Scientist: A tryptophan lies among the strands of this site on bacterial CyaY, an iron-sulfur cluster assembly protein.

The target sequence is: MNSHALDDSRYHTLADATFARIEQRLDDADLDFEVSGGVLTIEMDDGSKIILNRQPPVHEIWLAAKSGGFHFAWDGERWFSKRESASLDELLHRCIRLQGGPELGAP

The starting nanobody is: EVKLVESGGGLVQPGGSLRLSCAASGSISDFLTMGWYRQTPGKQRDLVADIKSDGDTFYGDSVKGRFTISRDNTKNTVYLQMNSLKPEDTAVYYCYGHGLLLGPYWGQGTQVTVSS

Modelled complex:
């Protein structure tokens, strides 16, 4: 049973906490990133970027990286992509590694 | 800035077909993923289908086998062929584009109504 629909307030609370936690993981890994207008942009050493943003109309978090544009919905436990069969934390780590970045600490 | 404009919505009987188009004001070759969500009143938008720049497609469970998504980079357009339509497919259909340095963008929506 995976019916975990969010209301708008719950979505924003979860998304804000998730962005704060990810920012701390990036800081701990000494990665350069900027936040502007609620968009988190990670600056990779090779000049490439990885971008996270909120998508309130669909209650999702979206990730853009060289390998693709990925969309994650809250499943009651984590932000998950059915298309990729992966969590936000897993796919973000994979994208960072693919673009020459370090190992991240545990989420 | 890229603008996305949906067309092709309308009223159709159950079992019928419609083809939605999403025309972009600029090149769609830079979008990593493009696709469609739909929204019924009082609910959030749900994924219908999307297509990656390499042609890889994904469909929501409720539309798999009935809907086909395609993209034409030369016309800067994404299409959604909707067959065997059911009343449950009634919704506003929104096109989106998700690029690395471009977007994300949403269209304004087009109404699809499936009713006898």
């Amino acid at each position: 049973m995976n019916s975990h629909a969010l209301d708008d307030s719950r979505y924003h609370t979860l998304a804000d906490a998730t962005f704060a936690r990810i920012e701390q993981r990036l800081d701990d890994a000494d990665l350069d990133f900027e936040v502007s207008g609620g968009v988190l942009t990670i600056e990779m050493d090779d000049g490439s970027k990885i971008i996270l943003n909120r998508q309130p109309p669909v209650h999702e978090i979206w990730l853009a990286a060289k390998s693709g544009g990925f969309h994650f919905a809250w499943d009651g436990e984590r932000w998950f992509s059915k298309r990729e069969s992966a969590s936000l934390d897993e796919l973000l780590h994979r994208c960072i590694r693919l673009q020459g970045g370090p190992e991240l600490g545990a989420p | 800035e890229v603008k996305l404009v949906e067309s092709g919505g309308g009223l159709v009987q159950p079992g019928g077909s419609l083809r939605l188009s999403c025309a972009a004001s600029g090149s769609i070759s830079d979008f990593l993923t493009m696709g469609w969500y739909r929204q019924t009143p009082g609910k959030q938008r749900d994924l219908v289908a999307d297509i990656k720049s390499d042609g890889d497609t994904f469909y929501g469970d409720s539309v798999k086998g009935r809907f086909t998504i395609s993209r034409d980079n030369t016309k800067n357009t994404v299409y959604l062929q909707m067959n065997s339509l059911k009343p449950e497919d009634t919704a506003v259909y929104y096109c989106y584009g998700h690029g690395l340095l471009l977007g994300p963008y949403w269209g304004q929506g087009t109404q699809v109504t499936v009713s006898s």

Colleague: That is target Trp62, numbering each chain sequentially rather than by an antibody scheme. Every structure here, and every gain, loss or tie, is computed rather than measured.

Scientist: The first design combines Thr33Glu in CDR1 with Lys52Asp in CDR2. The threonine hydrogen-bonds to target Gly69's backbone, while the lysine pairs with target Glu84 but lies against Arg83. Is this a stronger binder?

Colleague: Yes, it is predicted to be stronger and becomes the current lead. Both new residues form salt bridges with target Arg83, and binder Glu33 hydrogen-bonds to target His71, although binder Asp56 loses its salt bridge and His98 its hydrogen bond. Replacing repulsion with attraction probably helps, but neither substitution can be credited alone.

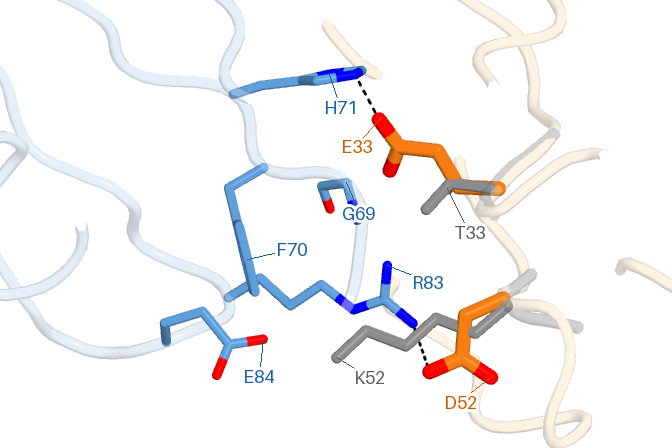
Thr33Glu and Lys52Asp near Gly69, His71 and Arg83, with old side chains gray, new ones orange and target residues blue. Each close-up shows one of several predicted models, with close polar atoms joined by dashes; the discussion ignores those that don't recur across predictions.

Scientist: Binder Leu32 rests against target Ala64, Gly68 and Gly69. How does Leu32Val alter recognition?

Colleague: Predicted recognition worsens sharply. Valine reaches only Gly68, so it may be too short to cover these small residues.

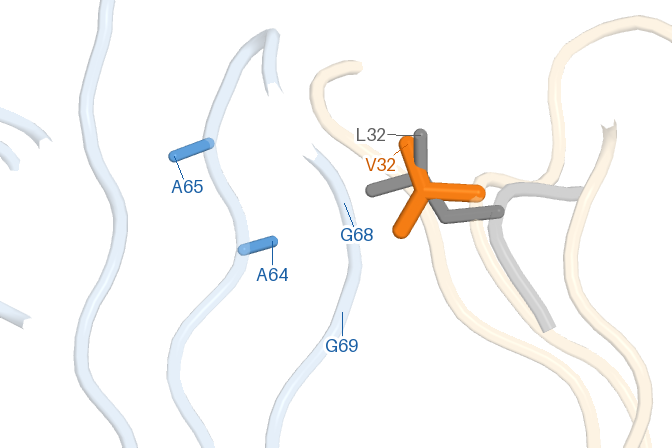
Leu32Val beside target Ala64, Gly68 and Gly69.

Scientist: In CDR3, Pro104 touches target Trp62. What does Pro104Asn do to the strength of the complex?

Colleague: It strengthens the modelled complex and joins the current lead. Asparagine keeps the Trp62 contact, and its amide adds a hydrogen bond to target Asn53, the likely source of the gain.

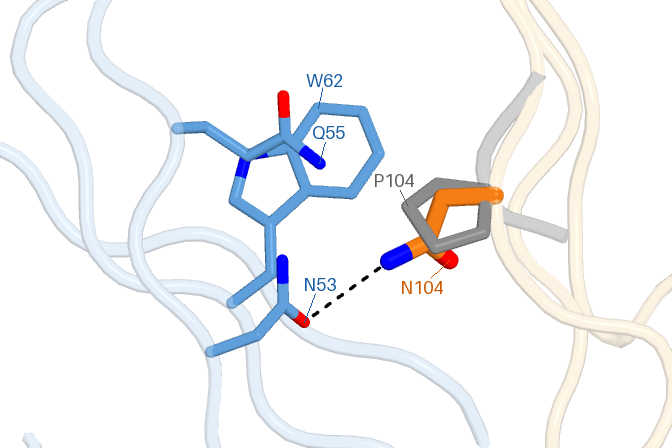
Pro104Asn beside target Asn53 and Trp62.

Scientist: Binder Leu100 covers target Ile51, Ala64 and Ala65. Does Leu100Val hold on more tightly?

Colleague: Seemingly not; its predicted grip loosens. Valine misses Ala65, suggesting that this nonpolar patch needs leucine's reach.

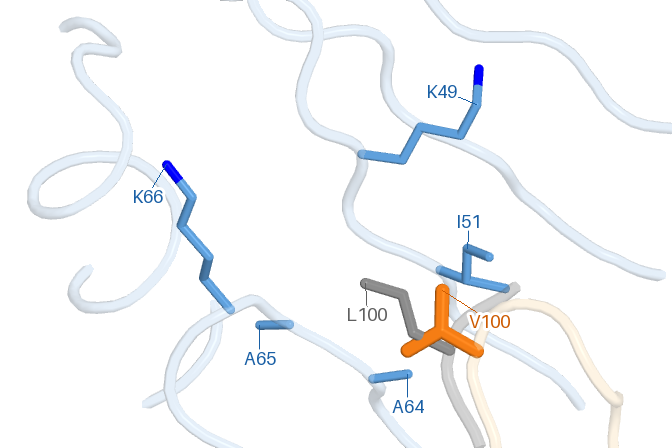
Leu100Val beside target Ile51, Ala64 and Ala65.

Scientist: Binder Asp50 pairs with target Arg83, and framework Tyr96 lies against target Trp62 and His71. Is Asp50Glu with Tyr96Arg stronger than the current lead?

Colleague: No, it is predicted to be far weaker. The glutamate keeps the salt bridge and bonds to His71, but binder positions 96 and 33 both lose that histidine. Removing the aromatic ring may contribute.

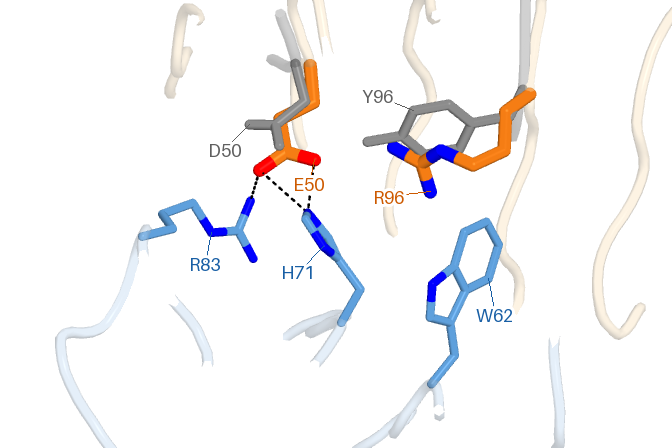
Asp50Glu and Tyr96Arg near target Trp62, His71 and Arg83.

Scientist: Binder Asp54 has no steady partner, while Asn104 meets target Asn53 and Trp62. How does Asp54Gly with Asn104Pro alter recognition?

Colleague: Computed recognition worsens. Glycine makes no lasting contact either, and proline gives up the Asn53 hydrogen bond, presumably undoing the earlier gain.

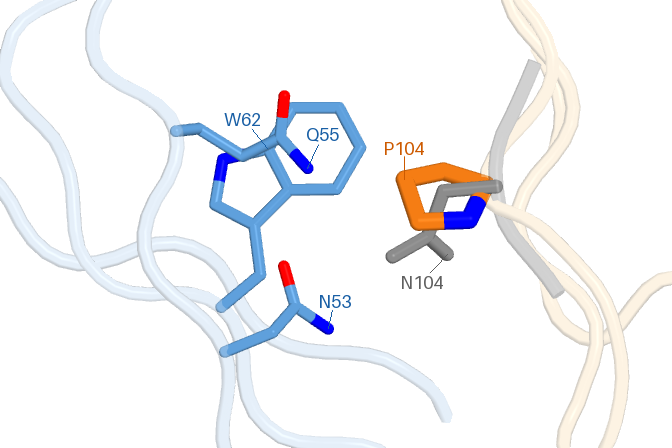
Asn104Pro beside target Asn53 and Trp62.

Scientist: Next, Leu32Met changes the leucine over the target's alanine-glycine patch, and Phe58Thr removes a ring lying along target Lys82 and Arg83. What happens to the complex?

Colleague: It is expected to weaken greatly. Methionine keeps leucine's partners, whereas threonine loses Lys82, which pairs with binder Asp61 instead. The missing ring is a plausible cause, though the substitutions cannot be separated.

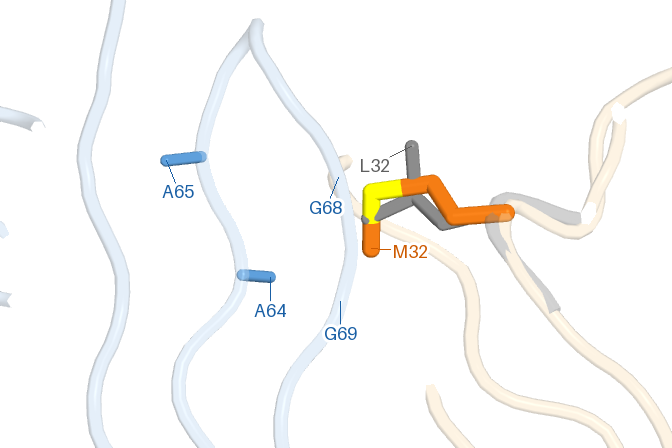
Leu32Met beside target Ala64, Gly68 and Gly69.

Scientist: Phe58Leu with Tyr96Asp replaces that same ring and the one against target Trp62 and His71. Does this design grip more tightly?

Colleague: Seemingly not; its modelled grip is far looser. Leucine loses target Lys82 and aspartate loses His71. Each ring probably spans two neighbours better than a smaller side chain can.

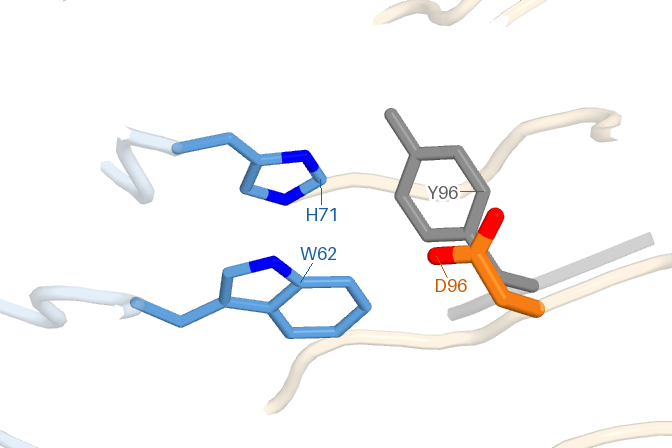
Tyr96Asp beside target Trp62 and His71.

Scientist: Binder Glu33 contacts target Gly69, His71 and Arg83. Is the Glu33Trp design a stronger binder?

Colleague: No, the prediction is weaker. Tryptophan bonds to Gly69's backbone and touches Arg83, but cannot form the salt bridge. That likely matters, as may binder Tyr37 losing packing against target Glu60 and Trp62.

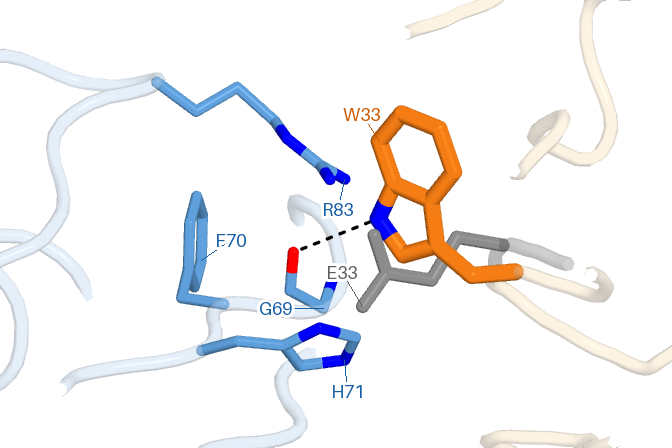
Glu33Trp beside target Gly69, His71 and Arg83.

Scientist: Binder Phe58 spans target Lys82 and Arg83, and binder Asn104 bonds to target Asn53. How does Phe58Val with Asn104Ser affect recognition?

Colleague: It worsens in the model. Valine retains only Arg83, and serine only target Trp62. Both seem too short, and either could be responsible.

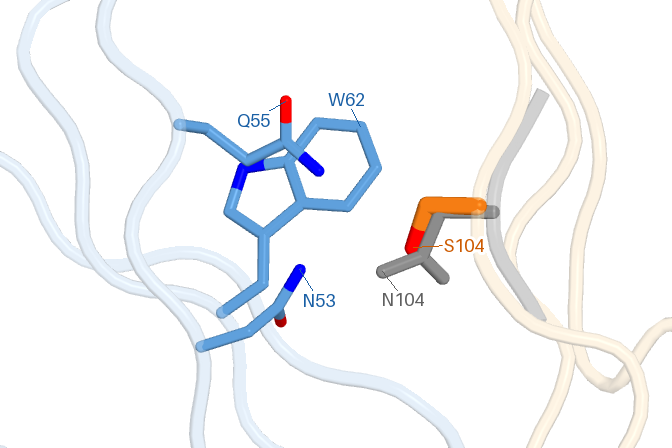
Asn104Ser beside target Asn53 and Trp62.

Scientist: Leu32Gln changes the residue over the alanine-glycine patch, and Asp52Trp replaces a salt-bridge partner of target Arg83. What do they do to the complex?

Colleague: They are predicted to weaken it. Glutamine touches only target Gly68. Tryptophan meets target Gly68, Gly69, Phe70 and Arg83, but binder positions 33 and 52 lose their salt bridges while Asp56 regains one. The added bulk apparently cannot offset the losses.

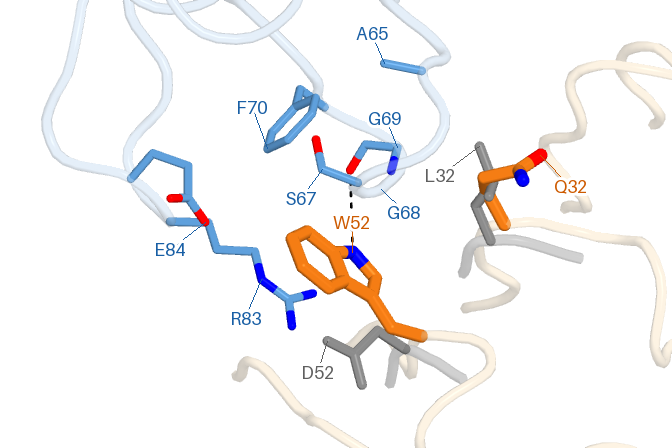
Asp52Trp and Leu32Gln near target Gly68, Gly69, Phe70 and Arg83.

Scientist: Binder Asp56 makes a backbone hydrogen bond with target Arg83, and binder Leu101 touches target Lys49. Does Asp56Ser with Leu101Ile hold more tightly?

Colleague: Seemingly not; its computed grip stays similar, and the current lead stands. Isoleucine keeps Lys49 while serine has no steady contact, so that hydrogen bond may be dispensable.

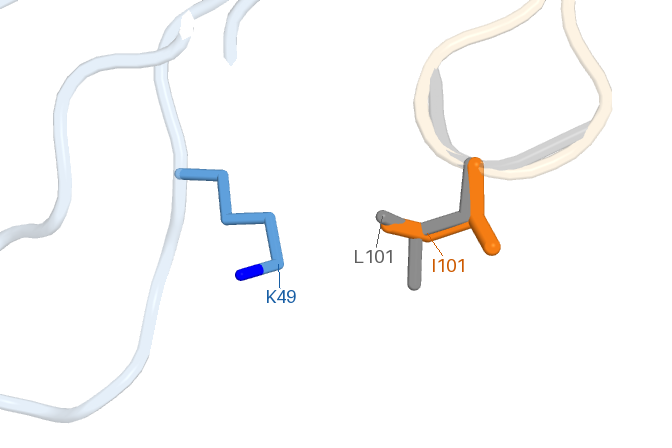
Leu101Ile beside target Lys49.

Scientist: Leu32Val returns, now with binder Asn104 present and the leucine still on target Ala64, Gly68 and Gly69. Is it stronger than the current lead?

Colleague: No, predicted binding is weaker. Valine reaches both glycines this time but still misses Ala64, again suggesting that length matters.

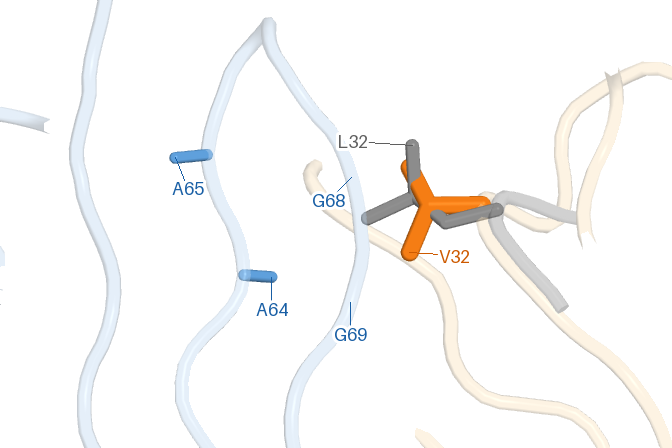
Leu32Val near target Ala64, Gly68 and Gly69.

Scientist: Leu32Ser alters that same contact, together with Gly99Val, where glycine just grazes target Ala64. How does recognition change?

Colleague: Predicted recognition worsens greatly. No reliable binding arrangement emerges, so contacts cannot explain the result.

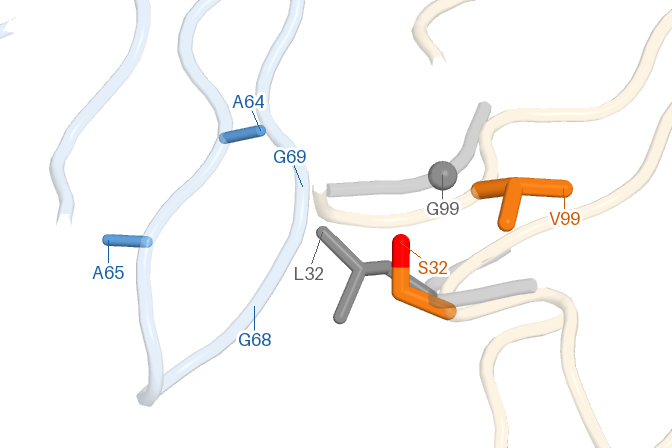
Leu32Ser and Gly99Val, overlaid on the earlier design's pose, near target Ala64, Gly68 and Gly69.

Scientist: Leu32Ile and Leu101Phe replace the leucines on the alanine-glycine patch and target Lys49. What is the effect on the complex?

Colleague: It is much weaker in the model. Isoleucine loses target Gly68, while phenylalanine keeps Lys49. Shape may matter, but so small a contact change hardly explains the size of the drop.

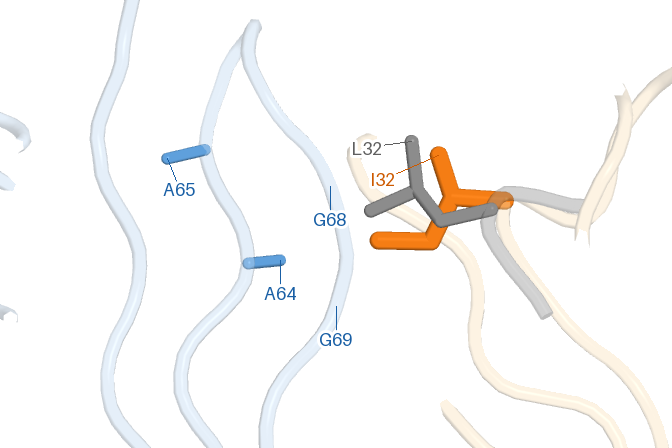
Leu32Ile beside target Ala64, Gly68 and Gly69.

Scientist: Binder Gly97 brushes target Trp62, and binder His98 nestles against target Trp62, Ala64 and Gly69. Does Gly97Glu with His98Arg tighten the hold?

Colleague: Seemingly not; the expected grip loosens greatly. Glutamate finds no steady partner. Arginine keeps Trp62 and bonds to the backbone of target Leu63 and Phe70, but leaves Ala64 and Gly69. Binder Leu32, Glu33 and Leu100 also lose contacts, which suggests crowding.

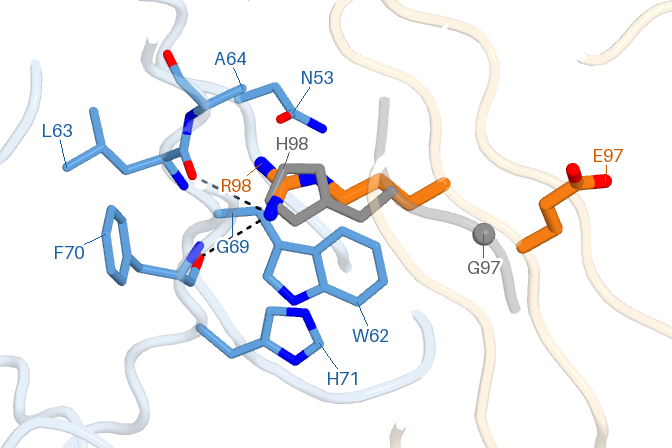
His98Arg and Gly97Glu near target Trp62, Leu63, Ala64 and Phe70.

Scientist: Tyr96Asn replaces the ring on target Trp62 and His71, and Gly99Lys the glycine skimming target Ala64. Is this binder stronger?

Colleague: No, it is computed to be far weaker. Asparagine loses His71, lysine makes no stable contact, and binder Tyr37 lets go of target Glu60. Either the lost ring or the added bulk could be the cause.

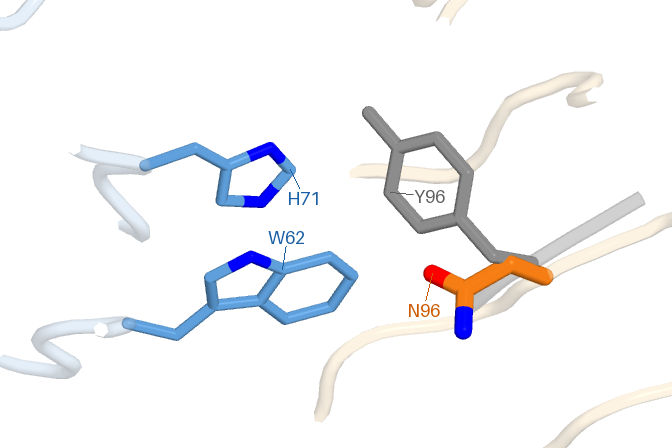
Tyr96Asn beside target Trp62 and His71.

Scientist: Leu32Ile with Leu100Gly changes the leucine on the alanine-glycine patch and the one on target Ile51, Ala64 and Ala65. How does recognition respond?

Colleague: Modelled recognition worsens. Isoleucine misses target Gly69, and glycine scarcely reaches Ile51 and Ala64. Binder Leu101 picks up Ile51, apparently without making up for the lost packing.

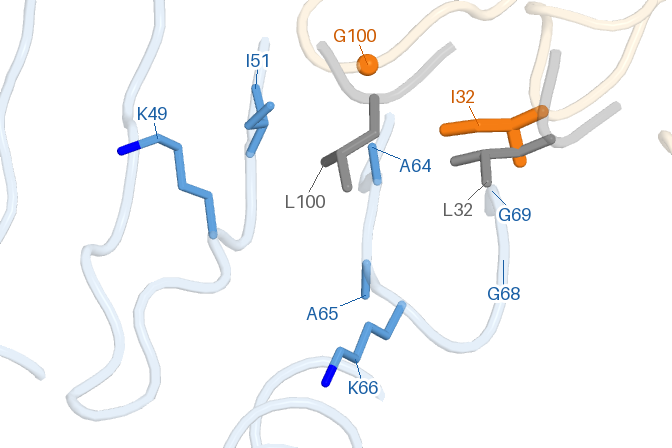
Leu32Ile and Leu100Gly near target Ile51, Ala64 and Gly69.

Scientist: Which design is best overall?

Colleague: The one carrying Thr33Glu, Lys52Asp and Pro104Asn, which is predicted to bind far better than the start and has a confidently modelled interface.

Its sequence is: EVKLVESGGGLVQPGGSLRLSCAASGSISDFLEMGWYRQTPGKQRDLVADIDSDGDTFYGDSVKGRFTISRDNTKNTVYLQMNSLKPEDTAVYYCYGHGLLLGNYWGQGTQVTVSS

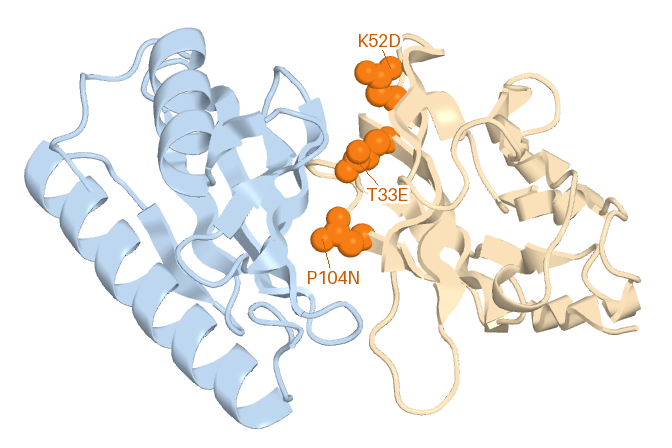
The final complex, with the target pale blue, the binder pale orange and side chains that differ from the start as orange spheres.

Scientist: So what does this target want from a binder?

Colleague: The predictions favor acidic side chains at binder positions 33, 50 and 52 around target Arg83, and asparagine at binder position 104 to reach target Asn53. They favor leucines at binder positions 32 and 100, long enough to cover the small residues around target Ala64. Aromatic rings at binder positions 58 and 96 also look valuable, though that evidence comes from paired substitutions. Binder Tyr37, His98 and Trp106 help enclose target Trp62.

They argue against shortening those leucines or trading the acids for bulk and, less certainly, against a positive charge beside target Arg83 or larger residues at binder positions 97 to 99.